# A nanobody against toxin HigB-2

The surface this nanobody covers on HigB-2, a toxin from Enterobacterales, is formed by strands and neighbouring helices, with hydrophobic side chains lying among charged ones.

Target sequence: MEYLEFIETSVFTRECKKLLTDDEYKEFQSYLLTDPEAGAVIVGTGGCRKIRWAKQDTGKSSGVRAIYYYYSTAGKLYLLLLYSKSEKDSLTNAEKAQLKAVVAGFKE

Starting nanobody: QVQLVESGGGLVQSGDSLRLSCTASGRLSDFFPIGWYRQAPGKRRELVADIDLLSLISYADSVKGRFTISRDNTKDTVYLQMNSLKPEDTAVYYCNALGLNLKDEYWGKGTQVTVSS

Folding the sequences together gives this model.
């Protein structure tokens, strides 16, 4: 059996409870399990990806953004951050460098 | 070894304001997230507020609109401005941070906040 371990930061877990229902999160996990490279690579982050996930129409918000890192050789997918477009529009270069430092810590 | 040092606690009256500070011995940008927890007598430690590396902020519902978290990276310090204090805010307030490797967690020793009615 194939195995992919999802690892959530505490920040991701809390935002997930605010922004997604359990069913929406299960769908999101299933999507990433099927295609862990679906998110676009964020240049300058050491391979973090951003993916937009549309909420169901009954949720009224048009979507969330997730930042994650797929460590394919370890079989791990690190769910780092989840936010709405109204909270954050784009990443600064300093924020990209911080994500790169986080990724470097996974490979130690 | 990272150290977190809280200050600014004390005894105040209901309705007063108080500002807590947490100074890190390392660079503040080396943490994800950093913020404040509190523990009242006989209760579990609970998140009050934190800031992540994208500068996104989370607050406990019980403090929204009254408390404001901020940081000053030039001083490696995180602040908690507590306005409209209530007796139920009485607790030991702890600074907490997670290292960028997502494994090393750091806690301050705590600072007592007591709000009399």
């Amino acid at each position: 059996m194939e195995y992919l371990e999802f690892i959530e930061t505490s920040v991701f877990t809390r935002e997930c409870k605010k922004l997604l229902t359990d069913d929406e999160y299960k769908e999101f996990q299933s999507y990433l399990l099927t295609d862990p490279e679906a998110g676009a690579v964020i240049v300058g982050t050491g391979g973090c990806r951003k993916i937009r996930w549309a909420k169901q129409d009954t949720g009224k918000s048009s979507g969330v953004r997730a930042i994650y890192y797929y460590y394919s050789t370890a079989g791990k997918l690190y769910l780092l951050l989840l936010y709405s477009k109204s909270e954050k529009d784009s990443l600064t270069n300093a924020e990209k460098a911080q994500l790169k430092a986080v990724v470097a810590g996974f490979k130690e | 070894q990272v150290q977190l040092v809280e200050s600014g606690g004390g005894l105040v009256q209901s309705g007063d304001s108080l500002r807590l500070s947490c100074t890190a011995s390392g660079r503040l940008s080396d943490f994800f997230p950093i913020g404040w927890y509190r523990q009242a007598p006989g209760k579990r430690r609970e998140l009050v507020a934190d800031i992540d590396l994208l500068s996104l902020i989370s607050y406990a519902d019980s403090v929204k609109g009254r408390f404001t978290i901020s940081r000053d990276n030039t001083k490696d310090t995180v602040y908690l401005q507590m306005n409209s204090l209530k007796p139920e805010d009485t607790a030991v307030y702890y600074c907490n941070a997670l290292g960028l490797n997502l494994k090393d967690e750091y806690w301050g020793k705590g600072t007592q906040v007591t709000v009399s009615s």

Numbering runs sequentially along each chain, not by an antibody scheme. All structures and binding effects here are computed, and none has been tested experimentally. Mutations are always in the binder, and each variant is compared with the template, the best design so far.

## CDR1 and CDR2 near target Leu81 and Gln98

Problem: Will the target be bound less tightly after S29T, D52T, L54R and K103R?

Solution: No, far more tightly, by prediction. Binder Thr29 keeps a backbone hydrogen bond to target Gln98 and adds packing there. Thr52 removes a charge beside target Leu81, which plausibly suits that hydrophobic spot. Arg54 trades leucine's broad packing for a backbone hydrogen bond to target Glu95, while Arg103 makes no steady contact. Binder Phe32 shifts from target Thr9 toward Leu99 and Val102. No single mutation can take the credit, and all four enter the template.

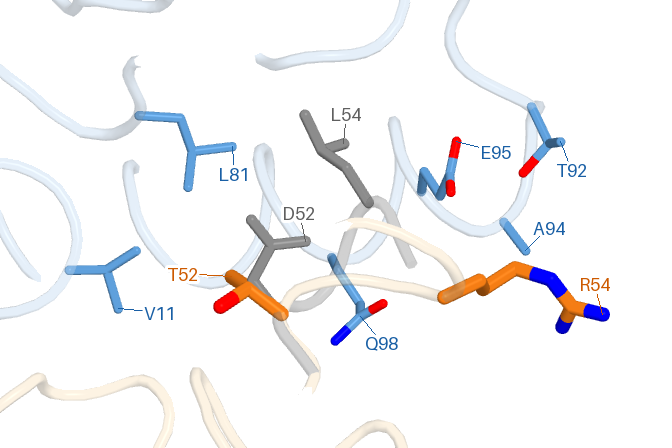
L54R and D52T near target Val11, Leu81 and Glu95, with the old binder laid onto the new pose, old side chains gray, new ones orange and target residues blue. Throughout, dashed lines are the polar contacts of just the one model drawn; the text counts only contacts that most of the models share.

Problem: Does F32L, in CDR1, affect how the binder binds the target?

Solution: It seems to: predicted binding weakens greatly. Binder Phe32 lies against target Leu81, Leu99 and Val102, and with leucine the model finds no reliable pose. Hydrophobicity alone is apparently not enough, and the ring's size and shape may matter.

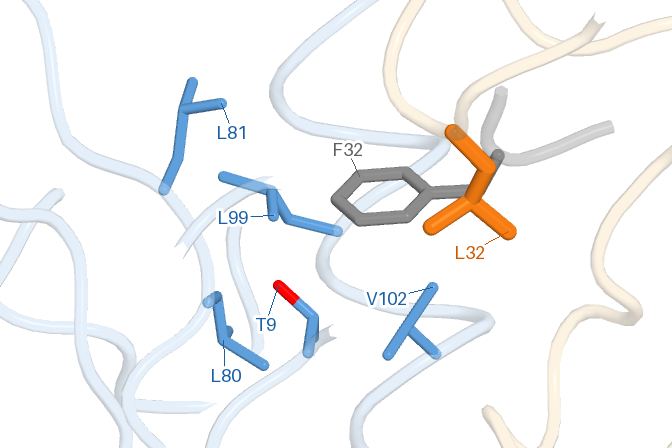
F32L beside target Leu81, Leu99 and Val102.

Problem: Say we engineer in F32I and L53I. Gain, loss, or no real change?

Solution: A large predicted loss, with no dependable pose. The ring goes again, and CDR2 Leu53, which rests on target Leu81, Glu95, Gln98 and Leu99, becomes a side chain that branches nearer the backbone. Either change could spoil the fit.

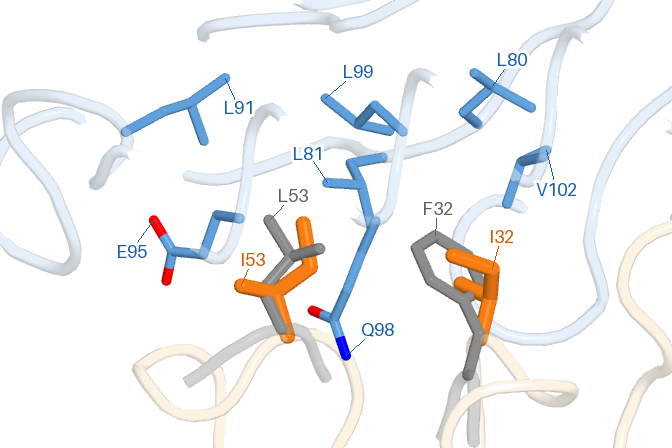
L53I and F32I among target Leu81, Glu95, Gln98, Leu99 and Val102.

Problem: Characterise the binding outcome of T29S.

Solution: Essentially unchanged binding, as modelled. Serine loses threonine's packing on target Gln98 but keeps the backbone hydrogen bond, so the methyl group seems to add little. The template retains Thr29.

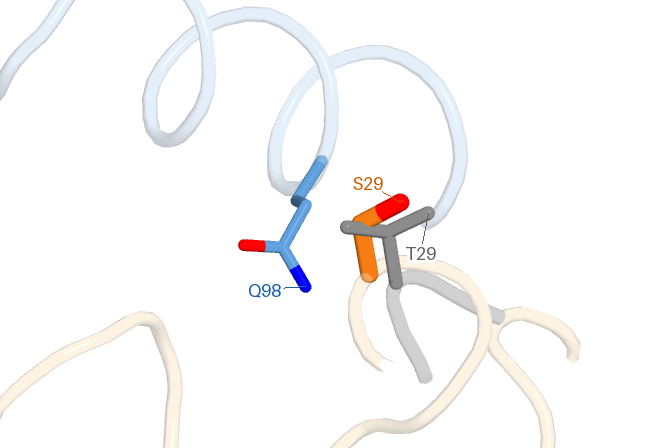
T29S next to target Gln98.

Problem: Will the target be bound less tightly after T52L and S55G in CDR2?

Solution: Yes, much less tightly in the model, which cannot place the binder with confidence. Leucine may be too bulky where binder Thr52 meets target Leu81. Glycine removes the Ser55 hydroxyl, which hydrogen-bonds to target Lys88, and may loosen the loop.

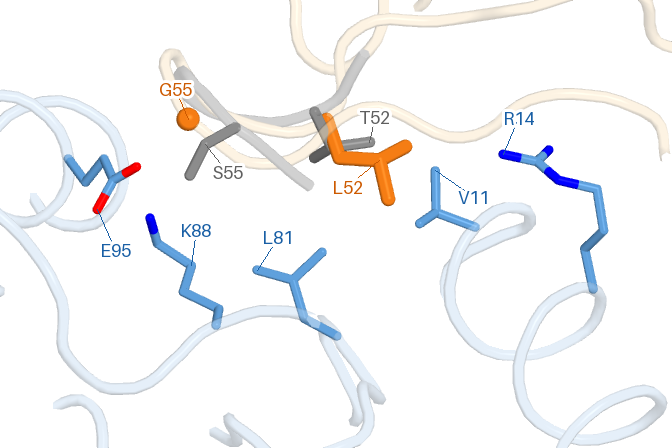
T52L and S55G near target Val11, Leu81 and Lys88.

Problem: Do T29P, F32M, P33Y and I57N together affect binding?

Solution: They seem to: computed binding weakens. Binder Pro29 loses the contact with target Gln98, and Met32 keeps Leu81 but not Leu99 or Val102. Tyr33 still meets target Val11, and position 57 only grazes Glu87, as before. Binder Arg54 also loses its backbone bond to target Glu95. A thinner grip on this helix is a plausible cause.

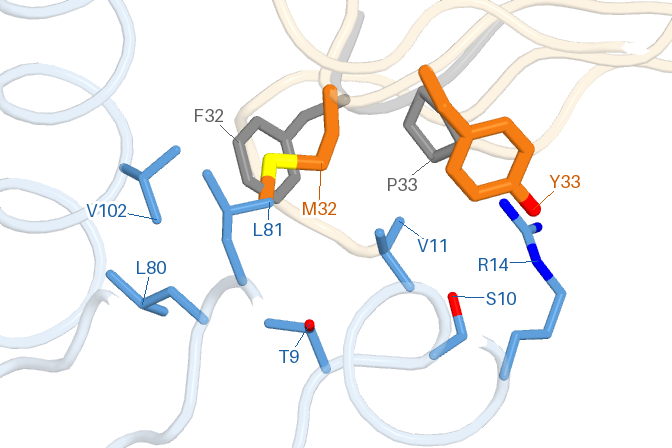
F32M and P33Y near target Val11, Leu81 and Val102.

## Target Arg14 and the loops beside it

Problem: Say we introduce D50Q. Gain, loss, or no real change?

Solution: A predicted loss. Asp50 in CDR2 forms a salt bridge with target Arg14, whereas neutral glutamine offers only a hydrogen bond. New contacts, including one from binder Tyr37 to the same arginine, do not compensate, suggesting that the negative charge matters.

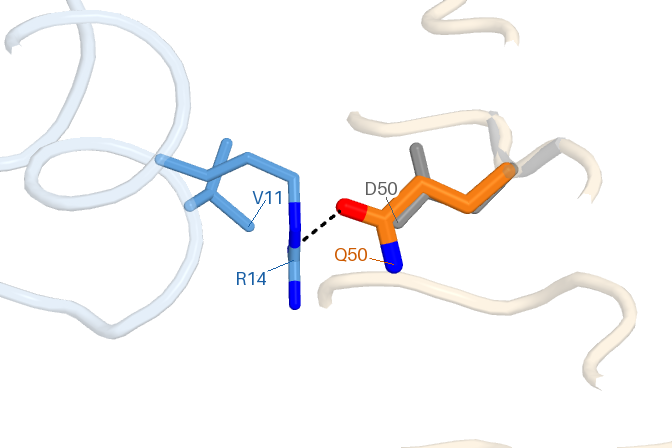
D50Q beside target Arg14 and Val11.

Problem: Characterise the binding outcome of F32V with R54G.

Solution: Severely impaired binding, by prediction. Binder Val32 only brushes target Val102 and no longer reaches Leu81 or Leu99. Gly54 gives up arginine's contacts with target Glu95, and binder Thr52 leaves Leu81 too. The smaller residues probably leave this surface poorly covered.

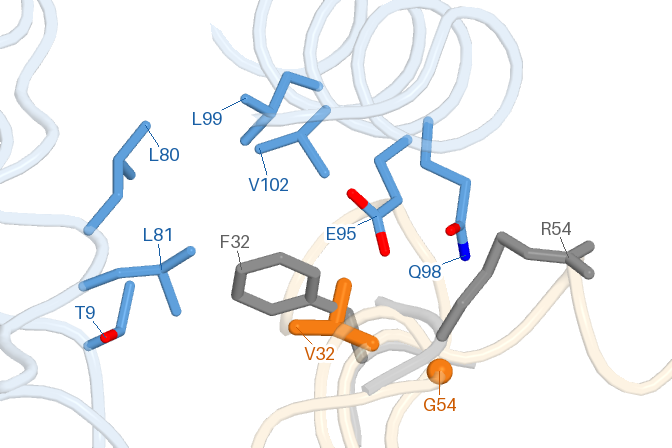
F32V and R54G near target Leu81, Glu95, Leu99 and Val102.

Problem: Will the target be bound less tightly after F31K and L53M?

Solution: Yes, the prediction is far weaker, and no convincing pose emerges. Binder Phe31 bonds to target Gln98 through its backbone, which lysine also has, so that contact does not explain the result. Methionine may fit less well than Leu53 between target Leu81 and Leu99, but the mutations cannot be separated.

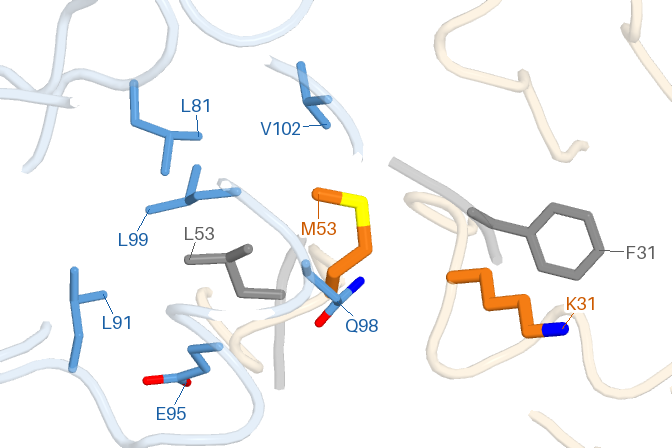
L53M and F31K near target Leu81, Gln98 and Leu99, with the variant laid onto the earlier design's pose.

Problem: Does L56P affect binding?

Solution: It seems to: modelled binding drops sharply, and the pose becomes uncertain. Binder Leu56 packs against target Leu81, Tyr83 and Lys88. Proline has less reach and constrains the backbone, so it may both remove packing and distort CDR2.

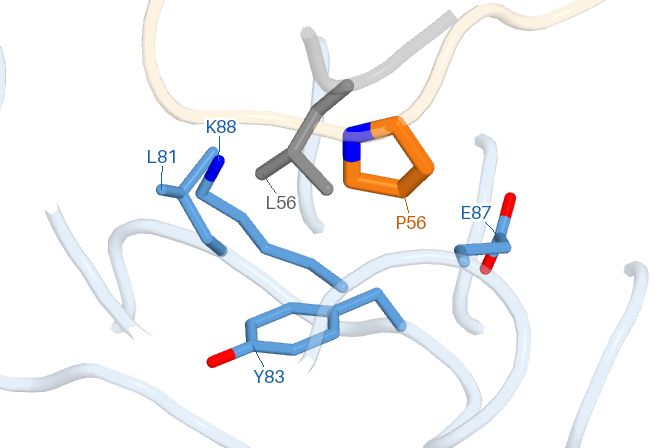
L56P near target Leu81, Tyr83 and Lys88, with the variant laid onto the earlier design's pose.

## Around target Val11, Phe106 and Tyr83

Problem: Say we put P33V into CDR1. Gain, loss, or no real change?

Solution: A predicted gain. Valine touches target Val11 just as proline does, but its neighbours shift. Binder Phe32 gains target Thr9 and Val11 while leaving Leu99, and binder Thr52 also reaches Val11. Releasing proline's constraint may let the loop settle better. Val33 joins the template.

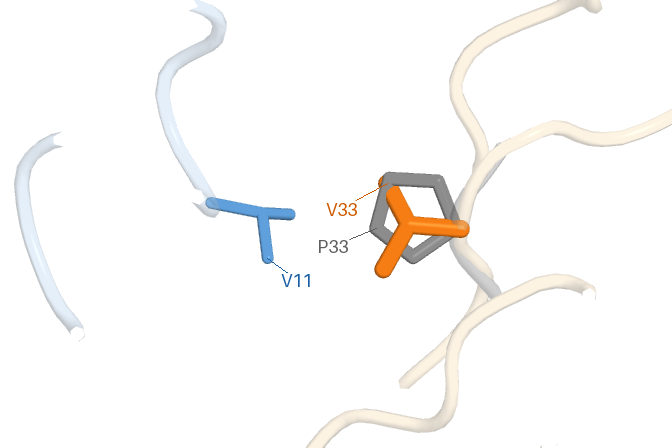
P33V against target Val11.

Problem: Characterise the binding outcome of T52S with L102G.

Solution: Greatly impaired binding in the model, with no trustworthy pose. Binder Thr52 touches target Val11 and Leu81, and CDR3 Leu102 covers target Thr9, Val102 and Phe106. Both mutations remove nonpolar surface, and their shares of the loss are unknown.

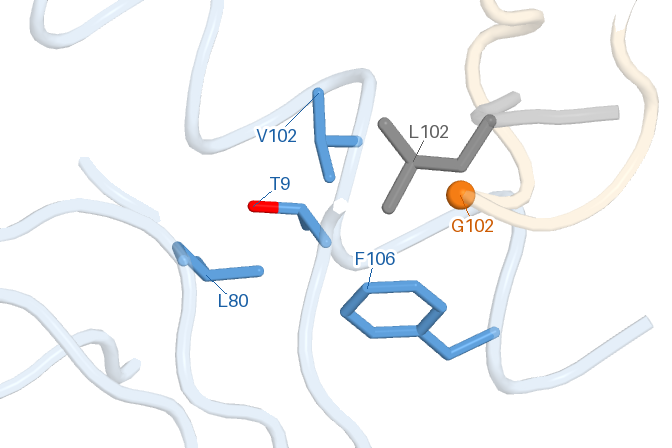
L102G near target Thr9, Val102 and Phe106.

Problem: Will the target be bound less tightly after F32V, D50N, T52Y and S58R?

Solution: Yes, far less tightly by prediction, and the binder finds no settled position. It loses the Phe32 ring and the charge pairing Asp50 with target Arg14. Tyrosine may crowd target Val11 and Leu81, while arginine replaces the serine that hydrogen-bonds to target Glu15. Any of these could contribute.

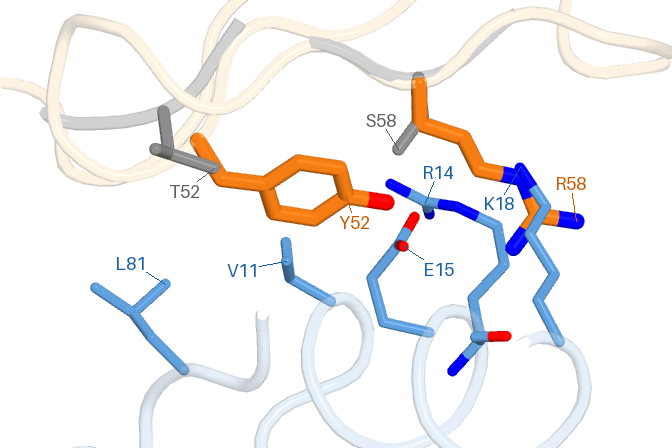
S58R and T52Y near target Val11, Arg14, Glu15 and Leu81, with the variant laid onto the earlier design's pose.

Problem: Does L102D affect binding?

Solution: It seems to: computed binding falls steeply, leaving no credible pose. Aspartate puts a short, charged side chain where binder Leu102 meets target Thr9, Val102 and Phe106. This single mutation suggests that the patch needs a nonpolar partner.

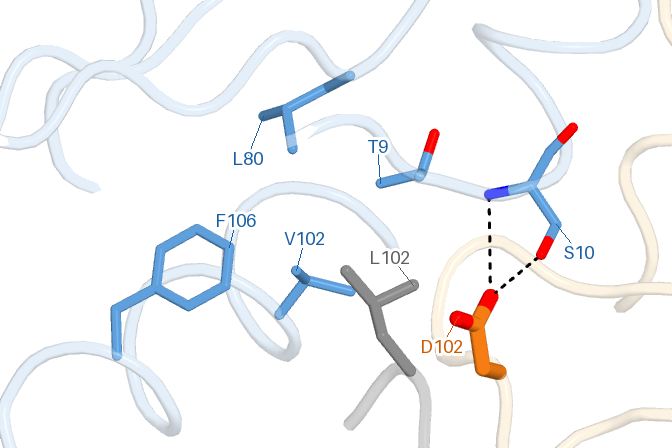
L102D near target Thr9, Val102 and Phe106.

Problem: Say we make R54L and L56M. Gain, loss, or no real change?

Solution: A predicted gain. In the current template, binder Arg54 forms a salt bridge with target Glu95. Leucine gives this up but still packs on target Leu81, Leu91 and Glu95, with a backbone hydrogen bond to Lys88. Binder Met56 keeps target Tyr83 and exchanges Glu87 for Leu81, while binder Arg103 gains a salt bridge with target Glu108. Better nonpolar packing may outweigh the lost charge, though neither mutation is isolated. Both are carried forward.

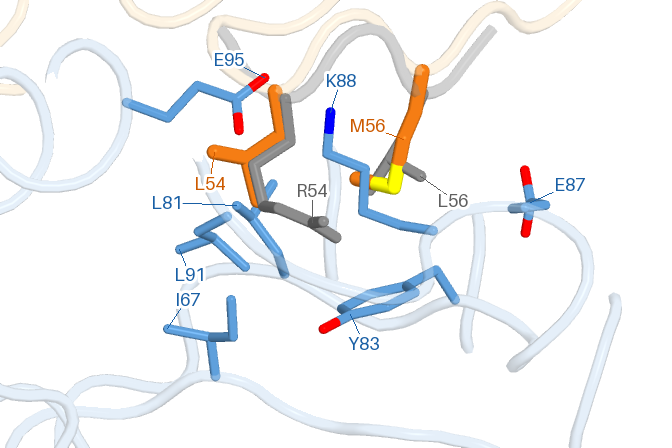
R54L and L56M among target Leu81, Tyr83, Lys88, Leu91 and Glu95.

Problem: Characterise the binding outcome of V33S.

Solution: Impaired binding, as predicted by the model. Binder Val33 packs on target Val11, which the smaller, polar serine scarcely reaches. Nonpolar contact seems to count here as well as backbone freedom, and Val33 stays.

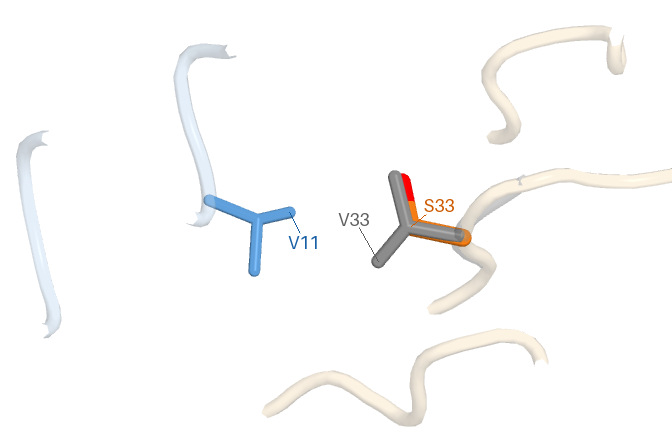
V33S beside target Val11.

## The whole interface

The best design is the template produced by R54L and L56M. It differs from the start by S29T, P33V, D52T, L56M and K103R, with position 54 back to leucine. It has a confidently modelled interface and is predicted to bind far better than the start.

Final nanobody: QVQLVESGGGLVQSGDSLRLSCTASGRLTDFFVIGWYRQAPGKRRELVADITLLSMISYADSVKGRFTISRDNTKDTVYLQMNSLKPEDTAVYYCNALGLNLRDEYWGKGTQVTVSS

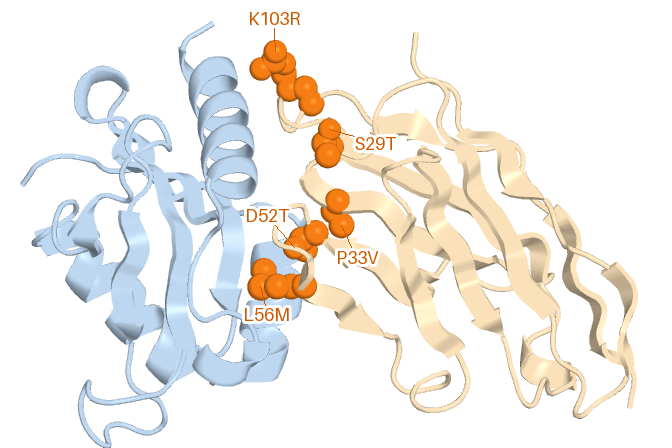
The final complex, with the target pale blue, the binder pale orange and side chains that differ from the start as orange spheres.

The predictions favor well-fitted hydrophobic cover of target Val11, Leu81 and their neighbours. In the binder, that means an aromatic Phe32, a compact nonpolar Val33, and Leu102 against target Val102 and Phe106. They also favor small, uncharged Thr52 with Leu53, Leu54 and Met56 in CDR2, although the evidence for these comes from combined mutations.

Among the polar contacts, the models favor an acidic residue at binder position 50 facing target Arg14. Binder Ser58 and Arg103 add contacts with target Glu15 and Glu108 whose separate worth is untested, and position 29 accepts serine or threonine. The changes to avoid, by these predictions, are replacing the ring at 32, neutralising 50, and placing serine at 33, proline at 56 or aspartate at 102.